Biochemist: The target is oxaloacetate tautomerase from Diprioninae: MCSAAARVYRVKSASLDDSTTRTPTCSKVRSNPEEIPALYKDIKQETTLGVIIGTKCKSVEVKRAMNYVMGYCVAQDLTAVDQLIEAREKCQPWTLAKCFDTSCPVTRFIPYDALKDPQNAMLWCIVNGGPRQHANTKEMIRTIPELISFISKFMTLEKYDLILTGSPPYSGLIYPGDVIEFGIDDITSAVFSVDTE

The starting nanobody, numbered sequentially, is: QVQLQESGGGLVQAGGSLRLSCAASGSISSFYSLGWYRQAPGKQRELVAVIRDGEILYADSVKGRFTISRDNAKNTVYLQMDSLRPEDTAVYYCNAVRVGRTLDAYWGQGTQVTVSS

Backbone model:
């Protein structure tokens, strides 16, 4: 069963340097005629606010949850939609749908104080120069503190854990040659393209 | 509302050069991204080049041949196209995106570029 719960990733510390100005490397969905049409036919993009844990925590109260946050990023939670549908129909693992070699594209690290109100910020996504997603984080059904508190009841959250909080409406498919730009307010953004070769 | 107007298209022989201009009716310093797209007959619109936040991205097919630039004082975005090939034949569109309380995208009307062999 695919839960509506937030996803948690354990990120290597070298990828989250708050002193760097480097832009994330654009991930490519490379087309290999012998392999890729069979496996990665339909890739769905989902722009999401990522919350990065700065202090180990377990079973934390909602009102203390933000004390454990070191900062944020914006991510594209990519899904191979055909592989997910096939896995559900055959009661098979969903790993291939979510854990393919194109990685989860992310913006650079946003220090905690650089995003004053993560519950009142504009997530946005542009595909090929046209608006795809645009929504304020205040519309989240569960707030960031509520998500951290909930998840921490079921697992210990470690430093550098990345919580993906969910995507605004109108996520959609991307295809070879597409250019995806995404970000939050005017604070940071990233761009990547879907490889044509 | 910002209006974008492309110019500089035309007919050129293979190996030649053209410079496209995109004039904006307002300040381009306020745009988060500025770019060029193209559409050949029977094909989908595709990226040529985009500038955003001090970074430039080119389509693989034009790297090393095309150069995007901007002049904020003139509110103009340029596309220098060198070593043109027949497959570069398309209508070229200027695009600008502003990010703020709204997410606004603007497109020009397009300019035809035709590369003869």
């Amino acid at each position: 069963m695919c839960s509506a719960a937030a996803r948690v990733y354990r990120v290597k510390s070298a990828s989250l340097d708050d002193s760097t100005t480097r832009t994330p490397t654009c991930s490519k969905v490379r087309s290999n005629p012998e392999e890729i049409p069979a496996l990665y036919k339909d890739i769905k993009q989902e722009t999401t606010l990522g919350v990065i844990i700065g202090t180990k925590c377990k079973s934390v109260e909602v009102k203390r949850a933000m004390n454990y946050v070191m900062g944020y990023c914006v991510a594209q939670d990519l899904t191979a939609v055909d592989q997910l549908i096939e896995a559900r129909e055959k009661c098979q693992p969903w790993t291939l749908a979510k854990c393919f070699d194109t990685s989860c594209p992310v913006t650079r690290f946003i220090p905690y104080d650089a995003l004053k109100d993560p519950q009142n910020a504009m997530l946005w996504c542009i595909v090929n120069g046209g608006p795809r997603q645009h929504a304020n984080t205040k519309e989240m059904i569960r707030t960031i503190p509520e998500l951290i508190s909930f998840i921490s009841k079921f697992m210990t959250l470690e430093k550098y854990d990345l919580i993906l909080t969910g995507s605004p409406p109108y996520s959609g498919l991307i295809y070879p040659g597409d250019v995806i730009e995404f970000g939050i307010d005017d604070i940071t953004s990233a761009v990547f393209s879907v490889d044509t070769e | 509302q910002v209006q974008l107007q492309e110019s500089g298209g035309g007919l050129v022989q293979a190996g030649g050069s053209l410079r496209l201009s995109c004039a904006a009716s307002g300040s381009i310093s306020s745009f988060y991204s500025l770019g060029w797209y193209r559409q050949a007959p029977g094909k989908q619109r595709e990226l040529v080049a985009v500038i955003r936040d001090g970074e430039i991205l080119y389509a693989d097919s034009v790297k090393g041949r095309f150069t995007i630039s901007r002049d904020n004082a003139k509110n103009t975005v340029y596309l220098q196209m060198d070593s043109l090939r027949p497959e570069d034949t398309a209508v070229y569109y200027c695009n600008a995106v502003r990010v703020g309380r709204t997410l606004d995208a603007y497109w020009g009307q397009g300019t035809q570029v035709t590369v003869s062999s």

Structural biologist: All structures and binding outcomes here are computed predictions, not measurements.

Biochemist: The first trial combines E55R, N95D, V99T and L103I. Binder Glu55 grazes target Thr23. In CDR3, Asn95 hydrogen-bonds to the target's Gly129 backbone, Val99 packs against Trp124, and Leu103 against Trp124, Ile126, Pro131 and His134. What happens?

Structural biologist: It badly underperforms the parent, our running best, in silico. No reliable pose emerges, so no single substitution can be blamed.

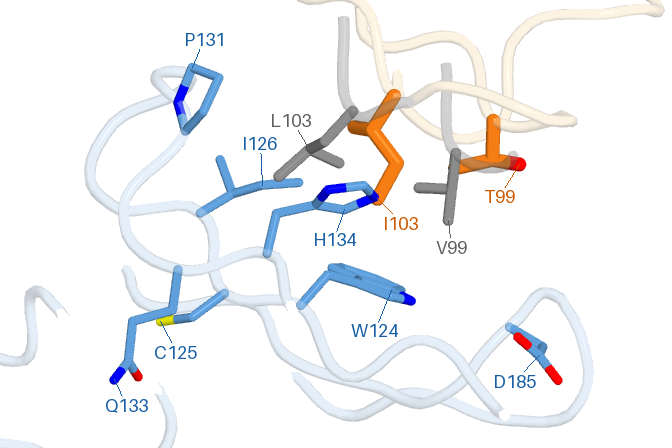
L103I and V99T overlaid on the parent's pose near target Trp124, Ile126 and Pro131, with old side chains gray, new ones orange and target residues blue. Throughout, dashed lines are the polar contacts of just the one model drawn; the discussion ignores those that don't recur across predictions.

Biochemist: Next come Y32M, N95E, T102N and L103M. In CDR1, Tyr32 lies against target Trp124 and hydrogen-bonds to Ser189, while binder Thr102 skims target His134.

Structural biologist: This also underperforms heavily in silico, with no dependable placement. Burying an acid at binder position 95 could be costly, but that is inference.

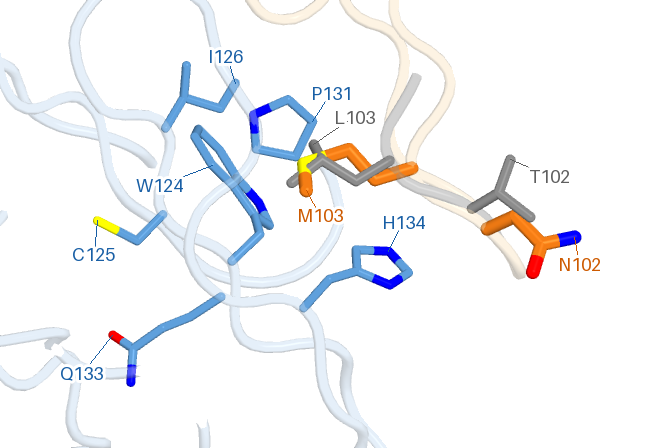
L103M and T102N near target Trp124, Pro131 and His134.

Biochemist: What about R52F, N95E, G100S and T102N? CDR2's Arg52 forms a salt bridge with target Glu181 and a hydrogen bond with Ser189. Binder Gly100 brushes target Met122 and His134.

Structural biologist: In silico it underperforms by far, and its pose is uncertain. These three variants all make binder Asn95 acidic, though none isolates that change.

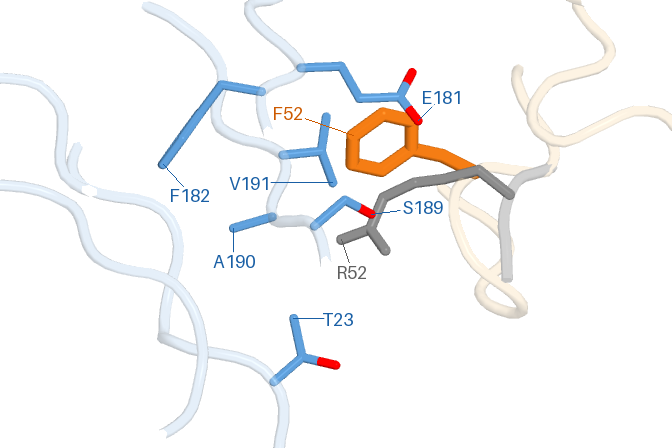
R52F overlaid on the parent's pose near target Glu181, Ser189 and Val191.

Biochemist: Now Y32H with R101I, replacing the binder's tyrosine on target Trp124 and an arginine that just reaches target Met122 and His134.

Structural biologist: The pair outperforms in silico and becomes the parent. His32 keeps the Trp124 packing and Ser189 bond, Ile101 grazes His134, and binder Ser33 gains a hydrogen bond to target Glu181. The smaller ring may let CDR1 settle closer.

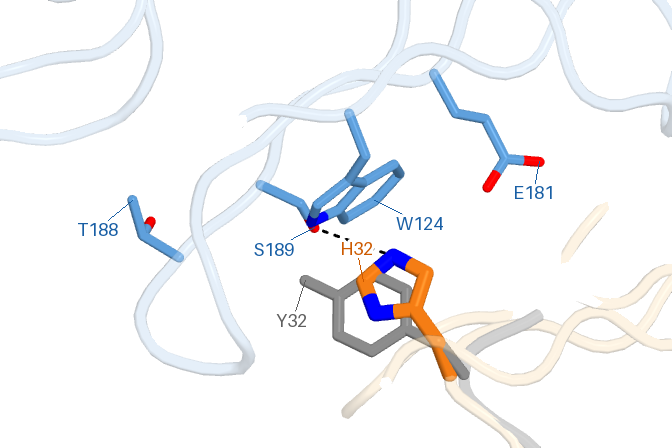
Y32H near target Trp124, Glu181 and Ser189.

Biochemist: And I101S with A105L? Binder Ile101 makes little contact, while Ala105 rests on target Pro131.

Structural biologist: That underperforms sharply in silico. Ser101 stays peripheral. Leu105 reaches target Gly130 as well as Pro131, but binder Asn95 loses its bond to Gly129. The added bulk may wedge the binder off this loop.

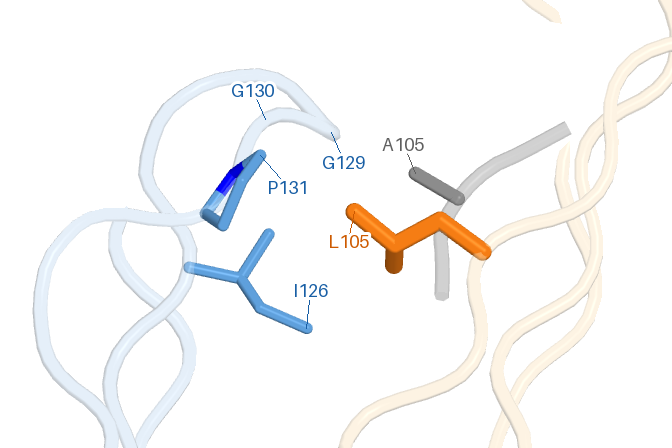
A105L near target Gly129, Gly130 and Pro131.

Biochemist: Take R52H alone. In this parent, Arg52 hydrogen-bonds to target Ser189 and lies along Ala190 and Val191.

Structural biologist: It outperforms in silico and is carried forward. His52 hydrogen-bonds to both Glu181 and Ser189 and adds packing on Trp124. Binder His32 loses its Ser189 bond, Leu57 moves from target Val191 to Phe192, and binder Val97 reaches target Gly129. A compact residue probably fits these strands more easily.

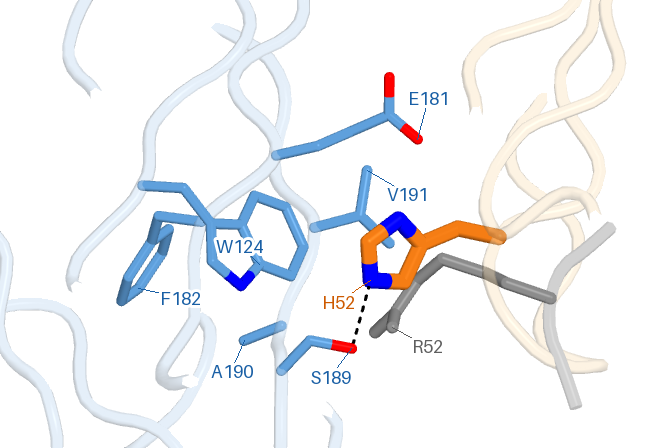
R52H near target Trp124, Glu181, Ser189 and Val191.

Biochemist: Does L57I matter, given that this CDR2 leucine sits on target Phe192?

Structural biologist: It ties in silico, so the parent stays. Ile57 touches Val191 too, but either hydrophobic shape seems adequate.

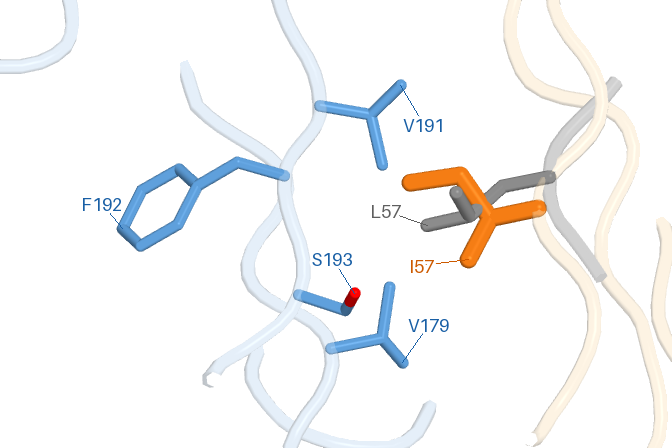
L57I near target Val191 and Phe192.

Biochemist: What if I101R restores the binder's arginine, where isoleucine only skims target His134?

Structural biologist: The two are level in silico, and isoleucine stays. Arg101 merely brushes target Met122, so neither side chain appears to contribute much in this setting.

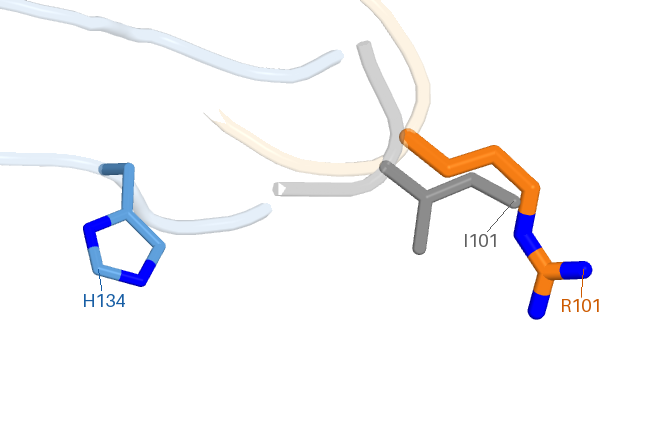
I101R near target His134.

Biochemist: H52A removes the binder ring that hydrogen-bonds to target Glu181 and Ser189.

Structural biologist: It roughly matches the parent in silico and is not adopted. Ala52 still packs against Glu181 and Val191, while binder His32 bonds to Glu181 and binder Asp53 to Ser189. Neighbors apparently compensate, so the earlier gain may owe more to removing arginine than to adding histidine.

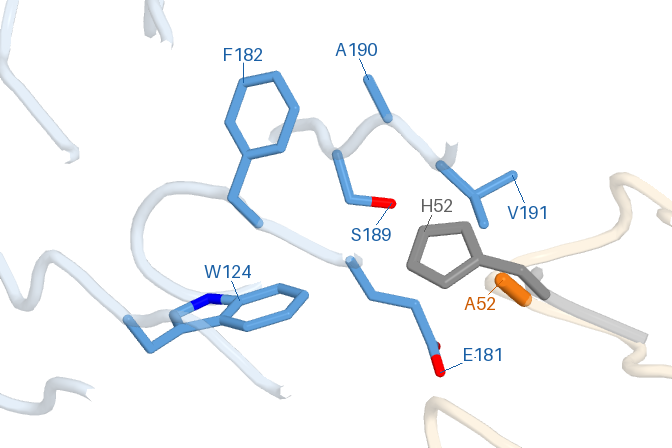
H52A near target Glu181, Ser189 and Val191.

Biochemist: Consider H32G, L57I, I101R and D104A together. Binder His32 leans on target Trp124, Leu57 on Phe192, and Ile101 grazes His134. Binder Asp104 has no lasting contact.

Structural biologist: This set outperforms in silico, giving a new parent. Arg101 now packs on target Met122, forms a salt bridge with Asp185 and bonds through its backbone to His134. Ile57 covers Val191 and Phe192, Gly32 hardly reaches Glu181, and Ala104 stays clear. Since L57I and I101R were each neutral alone, the changes at 32 or 104 may let CDR3 seat differently, but credit cannot be assigned.

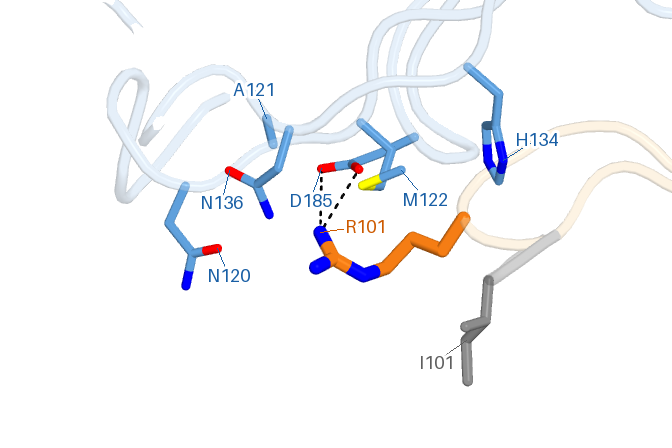
I101R near target Met122, His134 and Asp185, with the old binder overlaid on the new pose.

Biochemist: Then come V50R, N95Y, R101L and L103Q. Binder Val50 lightly touches target Val179 and Glu181. The others hold the target at Gly129, at Asp185 and on the Trp124 patch, respectively.

Structural biologist: The variant underperforms greatly in silico, and the pose shifts. Arg50 forms a salt bridge with Glu181 and Tyr95 hydrogen-bonds to it, while Leu101 and Gln103 make only backbone bonds to His134. Binder Leu47 leaves target Val179. The new polar contacts apparently cannot replace the lost packing and Gly129 bond.

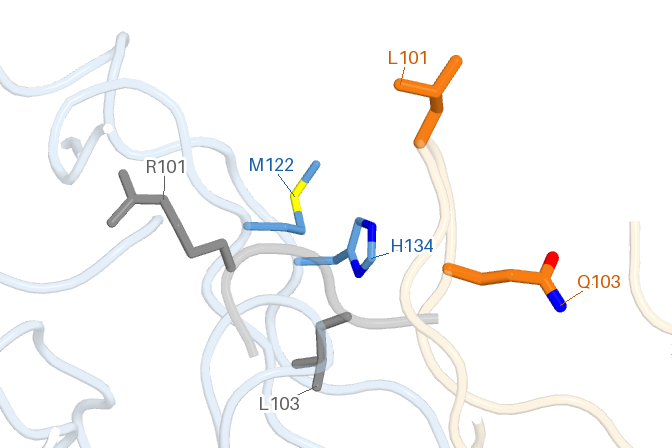
R101L and L103Q near target Met122 and His134, with the old binder overlaid on the new pose.

Biochemist: How does R101K fare, with the binder's arginine engaging target Met122, His134 and Asp185?

Structural biologist: It is on par in silico, and arginine stays. Lys101 keeps the backbone bond and packs against Asp185 without a salt bridge, suggesting that bridge is dispensable.

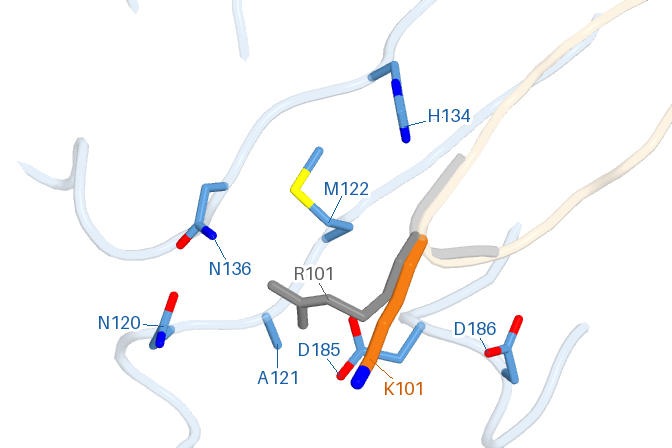
R101K near target Met122, His134 and Asp185.

Biochemist: And L103S, at the binder leucine spanning target Trp124, Ile126, Pro131 and His134?

Structural biologist: It underperforms in silico. Ser103 scarcely reaches Pro131 and His134. Binder His52 and Val99 gain packing on Trp124 and Ile126, respectively, but a small polar side chain probably leaves this hydrophobic patch poorly covered.

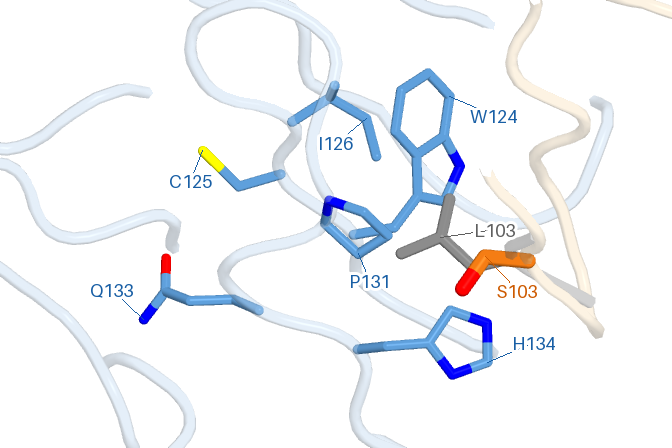
L103S near target Trp124, Ile126, Pro131 and His134.

Biochemist: Next are S33D, H52F, E55K and I57K. Binder Ser33 and His52 hydrogen-bond to target Glu181, Glu55 bonds to Thr23, and Ile57 covers Val191 and Phe192.

Structural biologist: In silico this underperforms severely, yielding no trustworthy pose. Asp33 might repel Glu181, and lysine may suit the hydrophobic strand poorly, but the effects are inseparable.

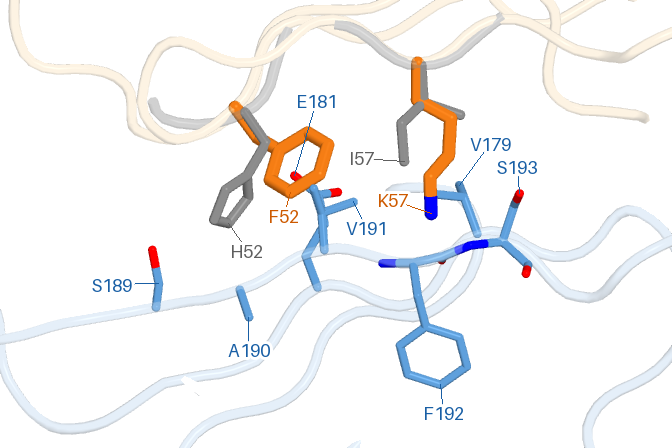
H52F and I57K overlaid on the parent's pose near target Glu181, Val191 and Phe192.

Biochemist: What of R101Y with L103P, replacing the binder's Asp185 partner and its leucine on the target's Trp124 patch?

Structural biologist: The pair underperforms in silico. Tyr101 retains Met122 and the His134 backbone bond, but loses Asp185. Pro103 packs only on His134, and binder Gly100 loses its backbone bond to that residue. Reduced packing and a constrained loop are plausible causes.

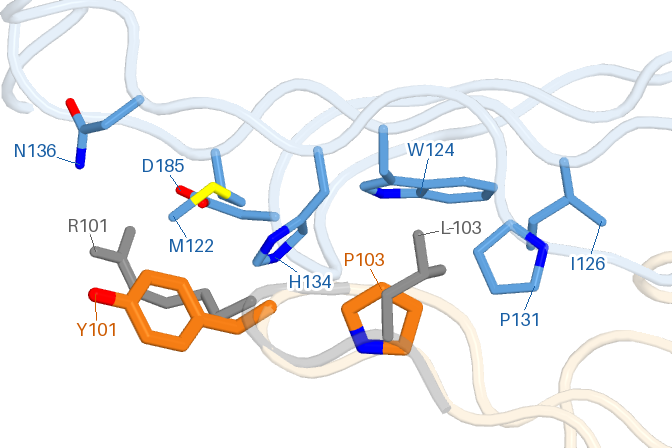
R101Y and L103P near target Met122, Trp124, His134 and Asp185.

Biochemist: Which design is best overall?

Structural biologist: The one from the tenth trial, which far outperforms the start in silico, with a confidently predicted interface. Its net substitutions are Y32G, R52H, L57I and D104A: QVQLQESGGGLVQAGGSLRLSCAASGSISSFGSLGWYRQAPGKQRELVAVIHDGEIIYADSVKGRFTISRDNAKNTVYLQMDSLRPEDTAVYYCNAVRVGRTLAAYWGQGTQVTVSS

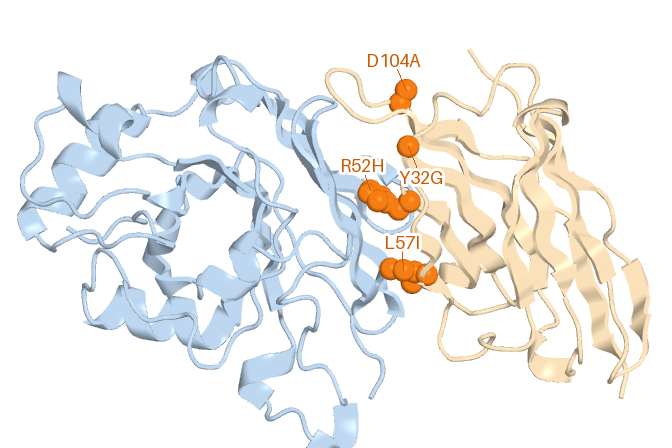
The final complex, with the target pale blue, the binder pale orange and side chains that differ from the start as orange spheres.

Biochemist: So what does this target want?

Structural biologist: The predictions favor hydrophobic cover on target Trp124, Ile126 and Pro131, from binder Leu103 supported by Val97, Val99 and a small Ala105. They favor keeping binder Asn95 and framework Tyr37 bonded to the target's Gly129 backbone, and the backbone of binder residues 100 and 101 bonded to target His134. Arginine or lysine suits position 101, near target Asp185.

Along the target's Glu181 to Phe192 surface, they favor Ser33 as a hydrogen-bonding partner, compact histidine or alanine at 52, and leucine or isoleucine at 57. They disfavor serine at 103. More tentatively, because these came in combinations, they argue against acids at 33 or 95, phenylalanine at 52, proline at 103 and bulk at 105.